The target was a recombinase family protein from Kribbella, possibly just one of its domains.

Target sequence: MTIIHGEIMEIKKPTRPFVAIYLRELKPMTASEMAHATSFLMTRARRRGFNPDEVEIFVEKLETAPAAFQKMADKLTERGERVMMIPSIKDLDGLGSPPLAVIEALTADRVEVLITGPVT

Starting antibody Fv, numbered sequentially along each chain: VH: EVQLVESGGGLVQPGGSLRLSCAASGFTFSDSAMHWVRQAPGKGLEWVAYIDIEGDSKYYADSVKGRFTISADTSKNTAYLQMNSLRAEDTAVYYCARNDYKKPSAAFFYWGQGTLVTVSS VL: DIQMTQSPSSLSASVGDRVTITCRASQSRFITLAWYQQKPGKAPKLLIYSTDKLQSGVPSRFSGSRSGTDFTLTISSLQPEDFATYYCQQFGITPFTFGQGTKVEIK

The two are predicted to dock like this:
């Protein structure tokens, strides 16, 4: 139920999922490198038909892990359709569990995990 | 055929050290994680540590942090548990265990038969 | 840490009985379970992985299920060879904690 300017109405919502992109920044990236990585990943999301307004990139540094992952997980679990994109399985390293256990747990919570390939 | 064989257990005094080995065969060693699990006599199972062999990630139970170090040598298909500053409560059968890289699961599909560590004066 | 509360600690049942063992997790998000059987003097053996998937070679009388934070191992018709201790183990975040164990005795 959505309230718009003093009128309560139910807006017919599109069935597009929220898409979380998980990006590891293990070494500091320049603004140019970050812009390139962001553009590459958004292009991969658009090629899959995802709405860019429903895509969010979560950047995880070595020293922050797993804080960005947990924030991403919180947002994913607020949605009915849940999609996560990562460049490779190795991007799940260092999160407190082996990458395979992380994927197994995400799948158990109905998160679709998609692998884009490394940023080029 | 997959096999895990632990070795290096024995009797040691409190404050002493031991190194356990887990030799793996019948498997591509680098495609999985290796775990250590211990069981005190007459007690339940306690997860101790793991190493993700490719990812170089290591994790420890709080009860052993700072005293135990897990490592692996991929050329020998062997994982190790270096145990320092041993205490009586570390007395247990130590098992190595691992997942099956062909399965989408981290569960322990393979277990060794265990090696006994006794810490007593 | 994720706490695993396993119950009962022991039970006795007759051959042919339906047996259930429960593990309750302290959280429900991003957690799966494995179930293991351990006989005296032996290493544990995997029965169930990913909460409800039967390991190869394990009889179909064993099954796993989940409702919220409650995970259940069921033996639909207990056999004499099922005398053992059973453990759950969670795979959410380290430490990968085990339940306390359930000793199953055949009357």

All structures and binding changes described here were computed predictions rather than measurements.

## Design 1

With heavy K103->W / light S28->N present, the binder's hold on the target was predicted to loosen. Neither the starting antibody nor this variant, with its large aromatic ring in CDR-H3, could be placed reliably on the target.

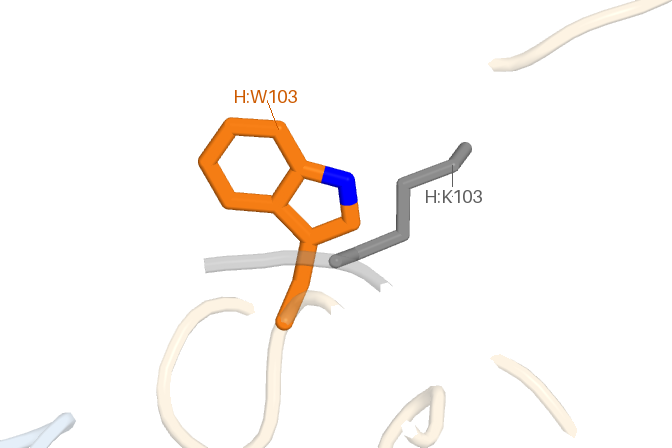
Heavy K103->W, with the old side chain gray and the new orange; target residues, blue in the close-ups, are too distant to appear here. The close-ups each come from a single predicted structure, whose polar contacts are dashed; the text counts only contacts that most of the models share.

## Design 2

Predicted binding after heavy Y50->D / heavy A106->E / light R29->K was weaker than at the start. Two acidic side chains entered the heavy loops, but no dependable contacts emerged to explain the decline.

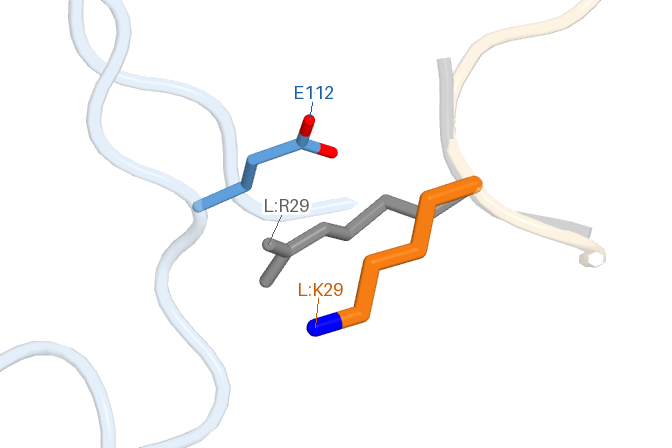
Light R29->K with target E112.

## Design 3

Following heavy Y59->F / light S28->L / light F30->A / light I31->R, the binder was expected to bind less tightly. CDR-L1 lost a ring and gained a positive charge, and its placement remained uncertain.

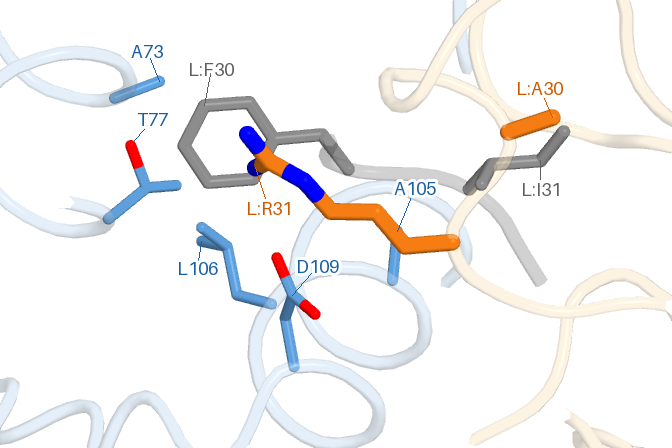
Light F30->A / light I31->R with target A73, T77, A105, L106 and D109.

## Design 4

Heavy S105->N / light S28->H / light I31->L / light T32->K loosened the predicted hold. Larger polar side chains in CDR-H3 and CDR-L1 produced no settled interface.

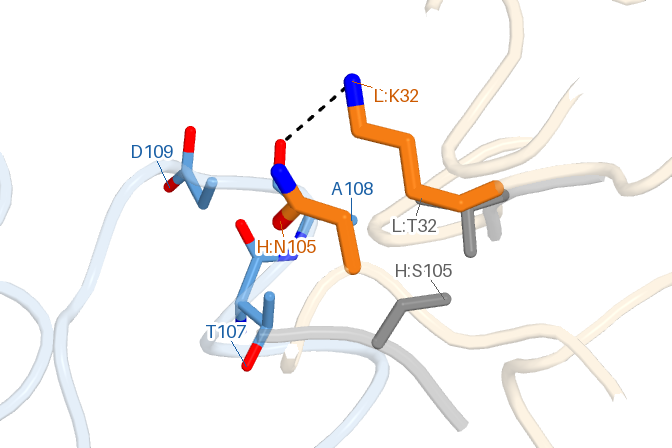
Heavy S105->N / light T32->K with target T107, A108 and D109.

## Design 5

Modelled binding after heavy S57->G / heavy P104->W / heavy S105->K / light F91->Y was weaker. CDR-H3 gained bulk and positive charge without finding a definite site.

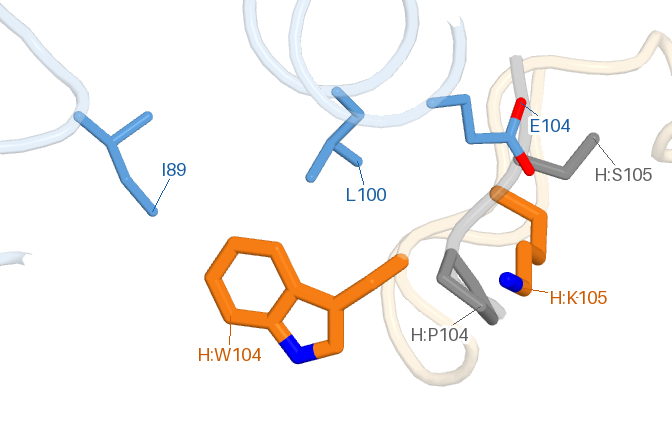
Heavy P104->W / heavy S105->K with target I89, L100 and E104.

## Design 6

Following heavy A106->R / light G92->Y, the antibody was predicted to bind less tightly. Two very small residues became large ones, though the binding geometry was too uncertain to show whether crowding mattered.

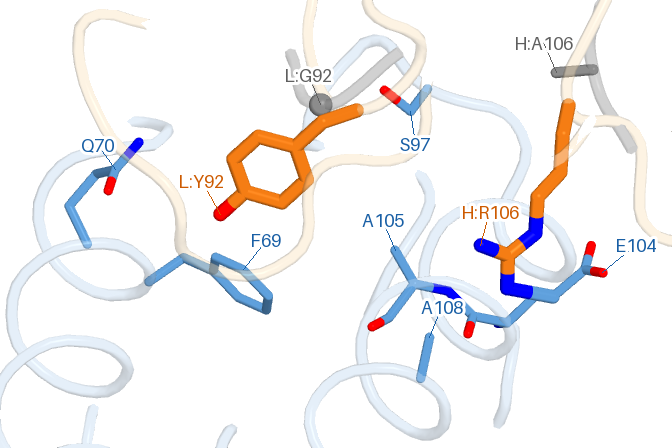
Heavy A106->R / light G92->Y with target F69, Q70, S97, E104, A105 and A108.

## Design 7

With heavy G55->Y / light F30->Y / light I31->R in place, the computed hold loosened. Each new side chain could donate hydrogen bonds, but none had a reliable partner.

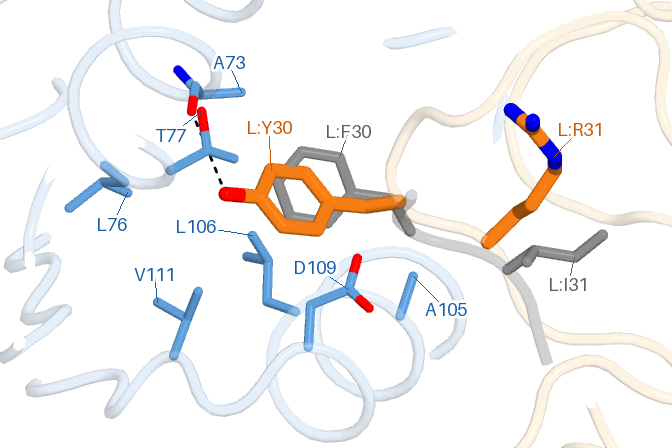
Light F30->Y / light I31->R with target residues including A73, T77, A105 and D109.

## Design 8

Binding after heavy S105->L / light F30->I was predicted to be weaker. Branched hydrophobic side chains replaced a hydroxyl and a ring, and the complex stayed poorly defined.

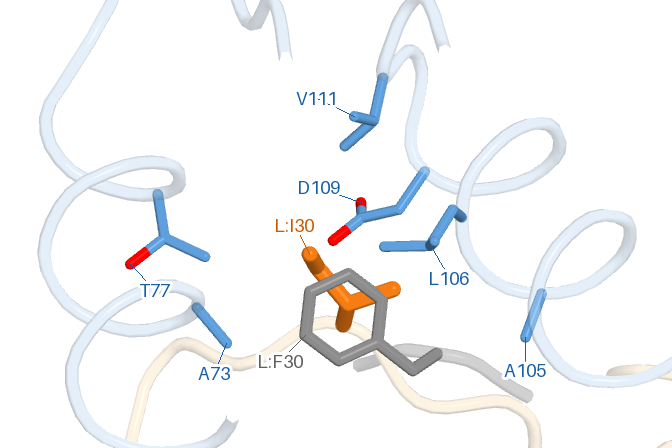
Light F30->I with target A73, T77, A105, L106, D109 and V111.

## Design 9

Following light F30->Y / light S50->R, the binder was expected to bind less tightly. Again there were no trustworthy contacts to interpret, and the starting antibody remained the best design so far.

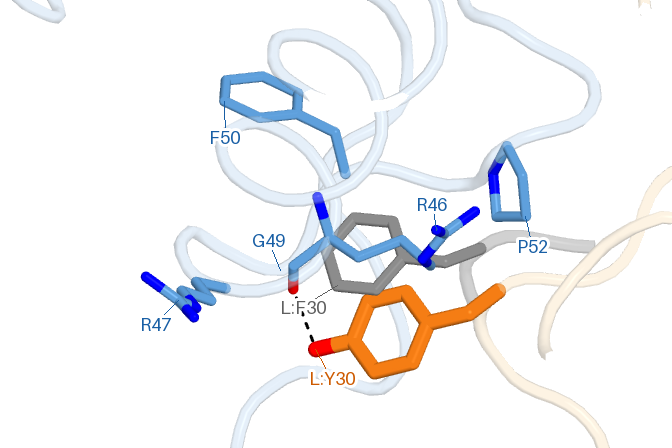
Light F30->Y with target R46, R47, G49, F50 and P52.

## Design 10

Provided heavy E54->D / light T32->S was present, the predicted hold tightened greatly. A defined interface appeared. Light S32, in CDR-L1, lay against the helical target residue E104 and hydrogen-bonded to it, while heavy D54, in CDR-H2, made no consistent contact.

Serine kept threonine's hydroxyl but lacked its methyl group, which may have eased the approach to the target carboxylate. Because the mutations came together, neither could be given sole credit. Both were carried forward.

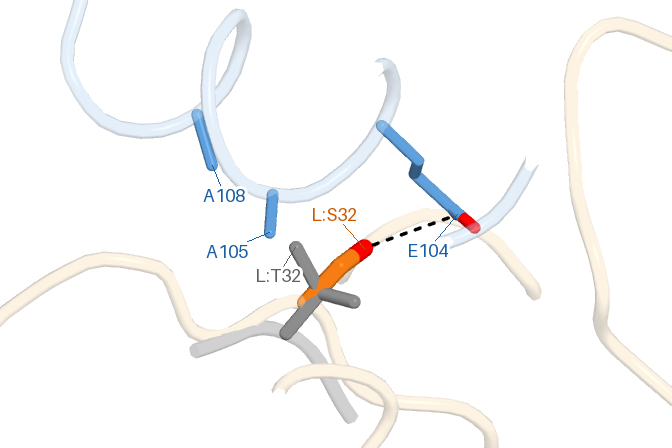
Light T32->S with target E104, A105 and A108.

## Design 11

Predicted binding after heavy Y59->T / heavy A106->L was far weaker than for design 10. Heavy Y59 had rested on target loop residues G96 and S97 and hydrogen-bonded to the backbone of target G94. Heavy A106 had nestled against target A101, its backbone bonding to target E104.

The variant had no well-defined placement at all. Threonine was probably too short to reach the loop, and leucine may have been too large beside the helix; either could have sufficed.

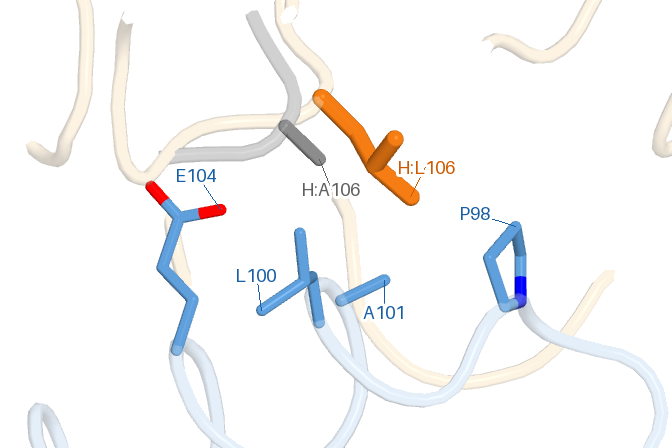
Heavy A106->L with target P98, L100, A101 and E104.

## Design 12

Following heavy P104->L / light F91->I / light T94->V, the binder was predicted to bind more tightly. In CDR-H3, heavy P104 had only grazed target L100 and E104, whereas leucine reached a hydrophobic patch of target I89, I103 and I115. In CDR-L3, light I91 sat against target E104, which phenylalanine had merely brushed. Light V94 exchanged threonine's hydrogen bonds to the target G96 backbone for nonpolar contact with target P98.

The antibody also shifted, bringing heavy Y59, N99 and Y101 against target P98, L100 and I89, respectively. Heavy A106 left target A101, and light R29 lost its salt bridge to target D74. Better burial of nonpolar surface plausibly outweighed these losses, and this became the best design so far.

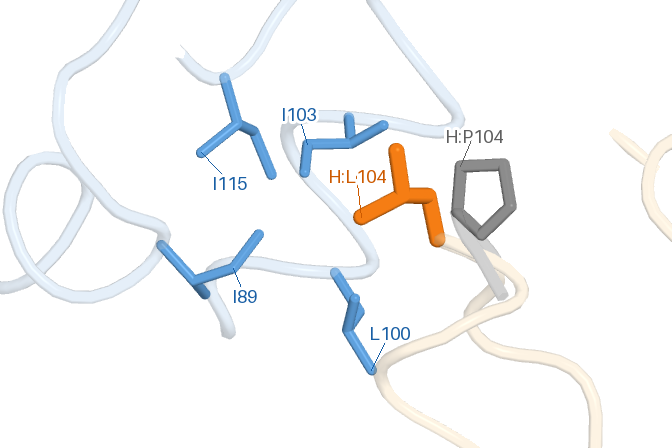
Heavy P104->L with target I89, L100, I103 and I115.

## Design 13

With heavy D54->F / heavy S105->H / light F30->S / light I91->L present, the modelled hold loosened sharply relative to design 12. Heavy H105 lost serine's hydrogen bond to target E104, and light L91 scarcely met that same glutamate. Light R29 also lost a salt bridge to target D109.

There were gains: heavy F54 leaned on target K90, and light S30 kept contact with target A105 while bonding to target D109. These apparently could not offset the poorer fit around target E104.

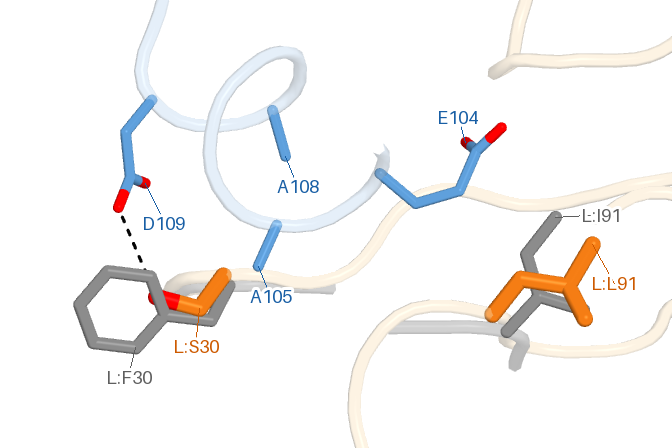
Light F30->S / light I91->L with target E104, A105, A108 and D109.

## Design 14

Binding after heavy D54->L / heavy N99->Y / light G92->H was predicted to be far weaker. Heavy L54 lost aspartate's slight contact with target K90, and heavy Y99 still met target L100. Light H92 lay against target A105 and made a backbone hydrogen bond to target S97, both only brushed by glycine.

Despite new contacts elsewhere, heavy Y59 lost its hold on target S97 and P98. The larger side chains may have displaced the antibody from that loop.

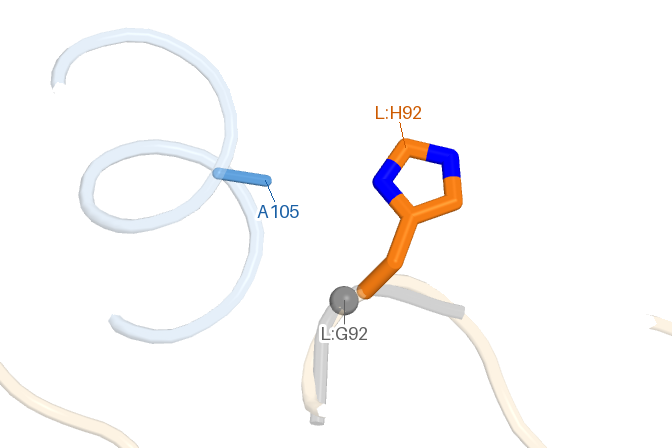
Light G92->H with target A105.

## Design 15

Following heavy Y59->K / heavy L104->S, the binder was expected to bind less tightly. Heavy Y59 had covered target G96, S97 and P98, with hydrogen bonds to the loop's backbone; lysine kept only contact with target G96. Heavy S104 fell short of the three target isoleucines, and heavy N99 and Y101 lost their contacts with target L100 and I89.

A flexible amine and a small hydroxyl seemed poor substitutes on these largely nonpolar surfaces. Design 12 remained the best design so far.

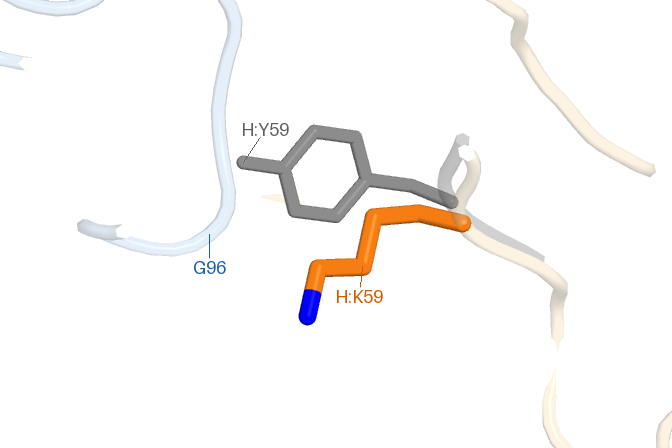
Heavy Y59->K with target G96.

## Design 16

Provided heavy A33->D / heavy D52->N / heavy G55->S / heavy K102->E was present, the predicted hold tightened. In CDR-H2, heavy D52 had sat near another negative charge, target D93, and neutral asparagine removed that pairing. Heavy S55 hydrogen-bonded to target D93 where glycine had made no steady contact, and the unchanged heavy S57 joined it. Heavy A106 also regained target A101.

Heavy D33 only skimmed target L100, and heavy position 102 had no lasting contact before or after. Replacing repulsion with hydrogen bonds was the likeliest explanation, although no mutation was tested alone. All four were kept.

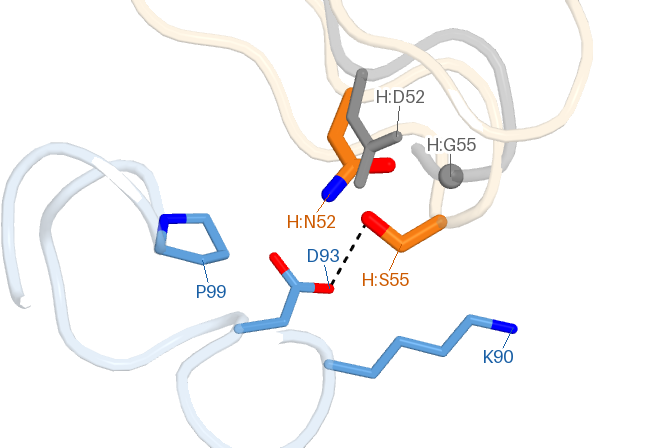
Heavy D52->N / heavy G55->S with target K90, D93 and P99.

## Design 17

Computed binding after heavy S55->G / heavy L104->V / heavy A107->G / light V94->T was far weaker than for design 16. Both serine hydrogen bonds to target D93 disappeared. Heavy V104, a carbon shorter than leucine, lost target I89 and only grazed target L100 and I103. Heavy position 107 stayed marginal to target E104.

Light T94 traded contact with target P98 for hydrogen bonds to target G96 and S97, while light R29 switched its salt bridge from target D109 to D74. The new polar contacts apparently did not repay the combined losses.

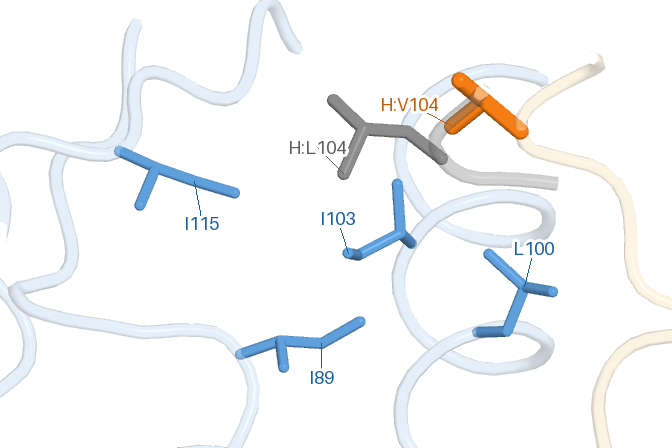
Heavy L104->V with target I89, L100, I103 and I115.

## What the target wants

Design 16 was the best overall, with a confidently modelled interface and predicted binding far stronger than at the start. It carried the mutations of designs 10, 12 and 16.

Final sequence: VH: EVQLVESGGGLVQPGGSLRLSCAASGFTFSDSDMHWVRQAPGKGLEWVAYINIDSDSKYYADSVKGRFTISADTSKNTAYLQMNSLRAEDTAVYYCARNDYEKLSAAFFYWGQGTLVTVSS VL: DIQMTQSPSSLSASVGDRVTITCRASQSRFISLAWYQQKPGKAPKLLIYSTDKLQSGVPSRFSGSRSGTDFTLTISSLQPEDFATYYCQQIGIVPFTFGQGTKVEIK

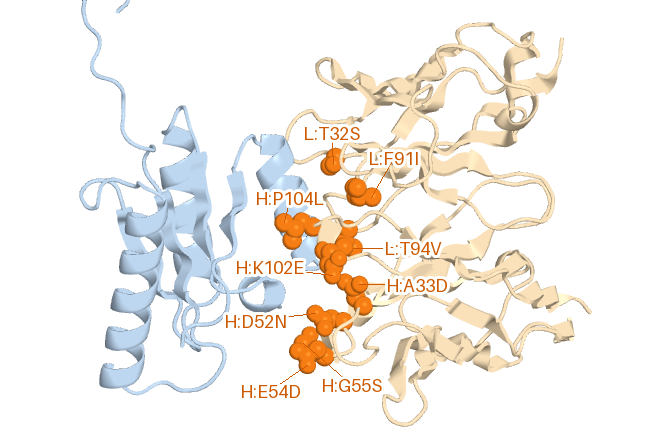
The final complex, with the target pale blue, the binder pale orange and side chains that differ from the start as orange spheres.

The predictions favored small hydroxyl side chains around target E104, supplied by heavy S105 and light S32 and S50, alongside light I91 and the backbone of a compact heavy A106. Target D93 suited neutral donors, heavy S55 and S57, with uncharged heavy N52 nearby. Salt bridges joined heavy D54 to target K90 and light R29 to target D109, although that arginine also lay near the like-charged target R82.

The nonpolar surface called for side chains with enough reach: heavy L104 for target I89 and I103, and heavy Y101 for target I89 and L100. Target P98 favored the rings of heavy Y50, heavy Y59 and light F96, together with light V94, while light F30 covered target A105.

Since mutations always came in groups, the cautions were inferences. The predictions argued against an acid at heavy 52, a shorter side chain at heavy 104, loss of the tyrosine at heavy 59, and added bulk at heavy 105 or 106.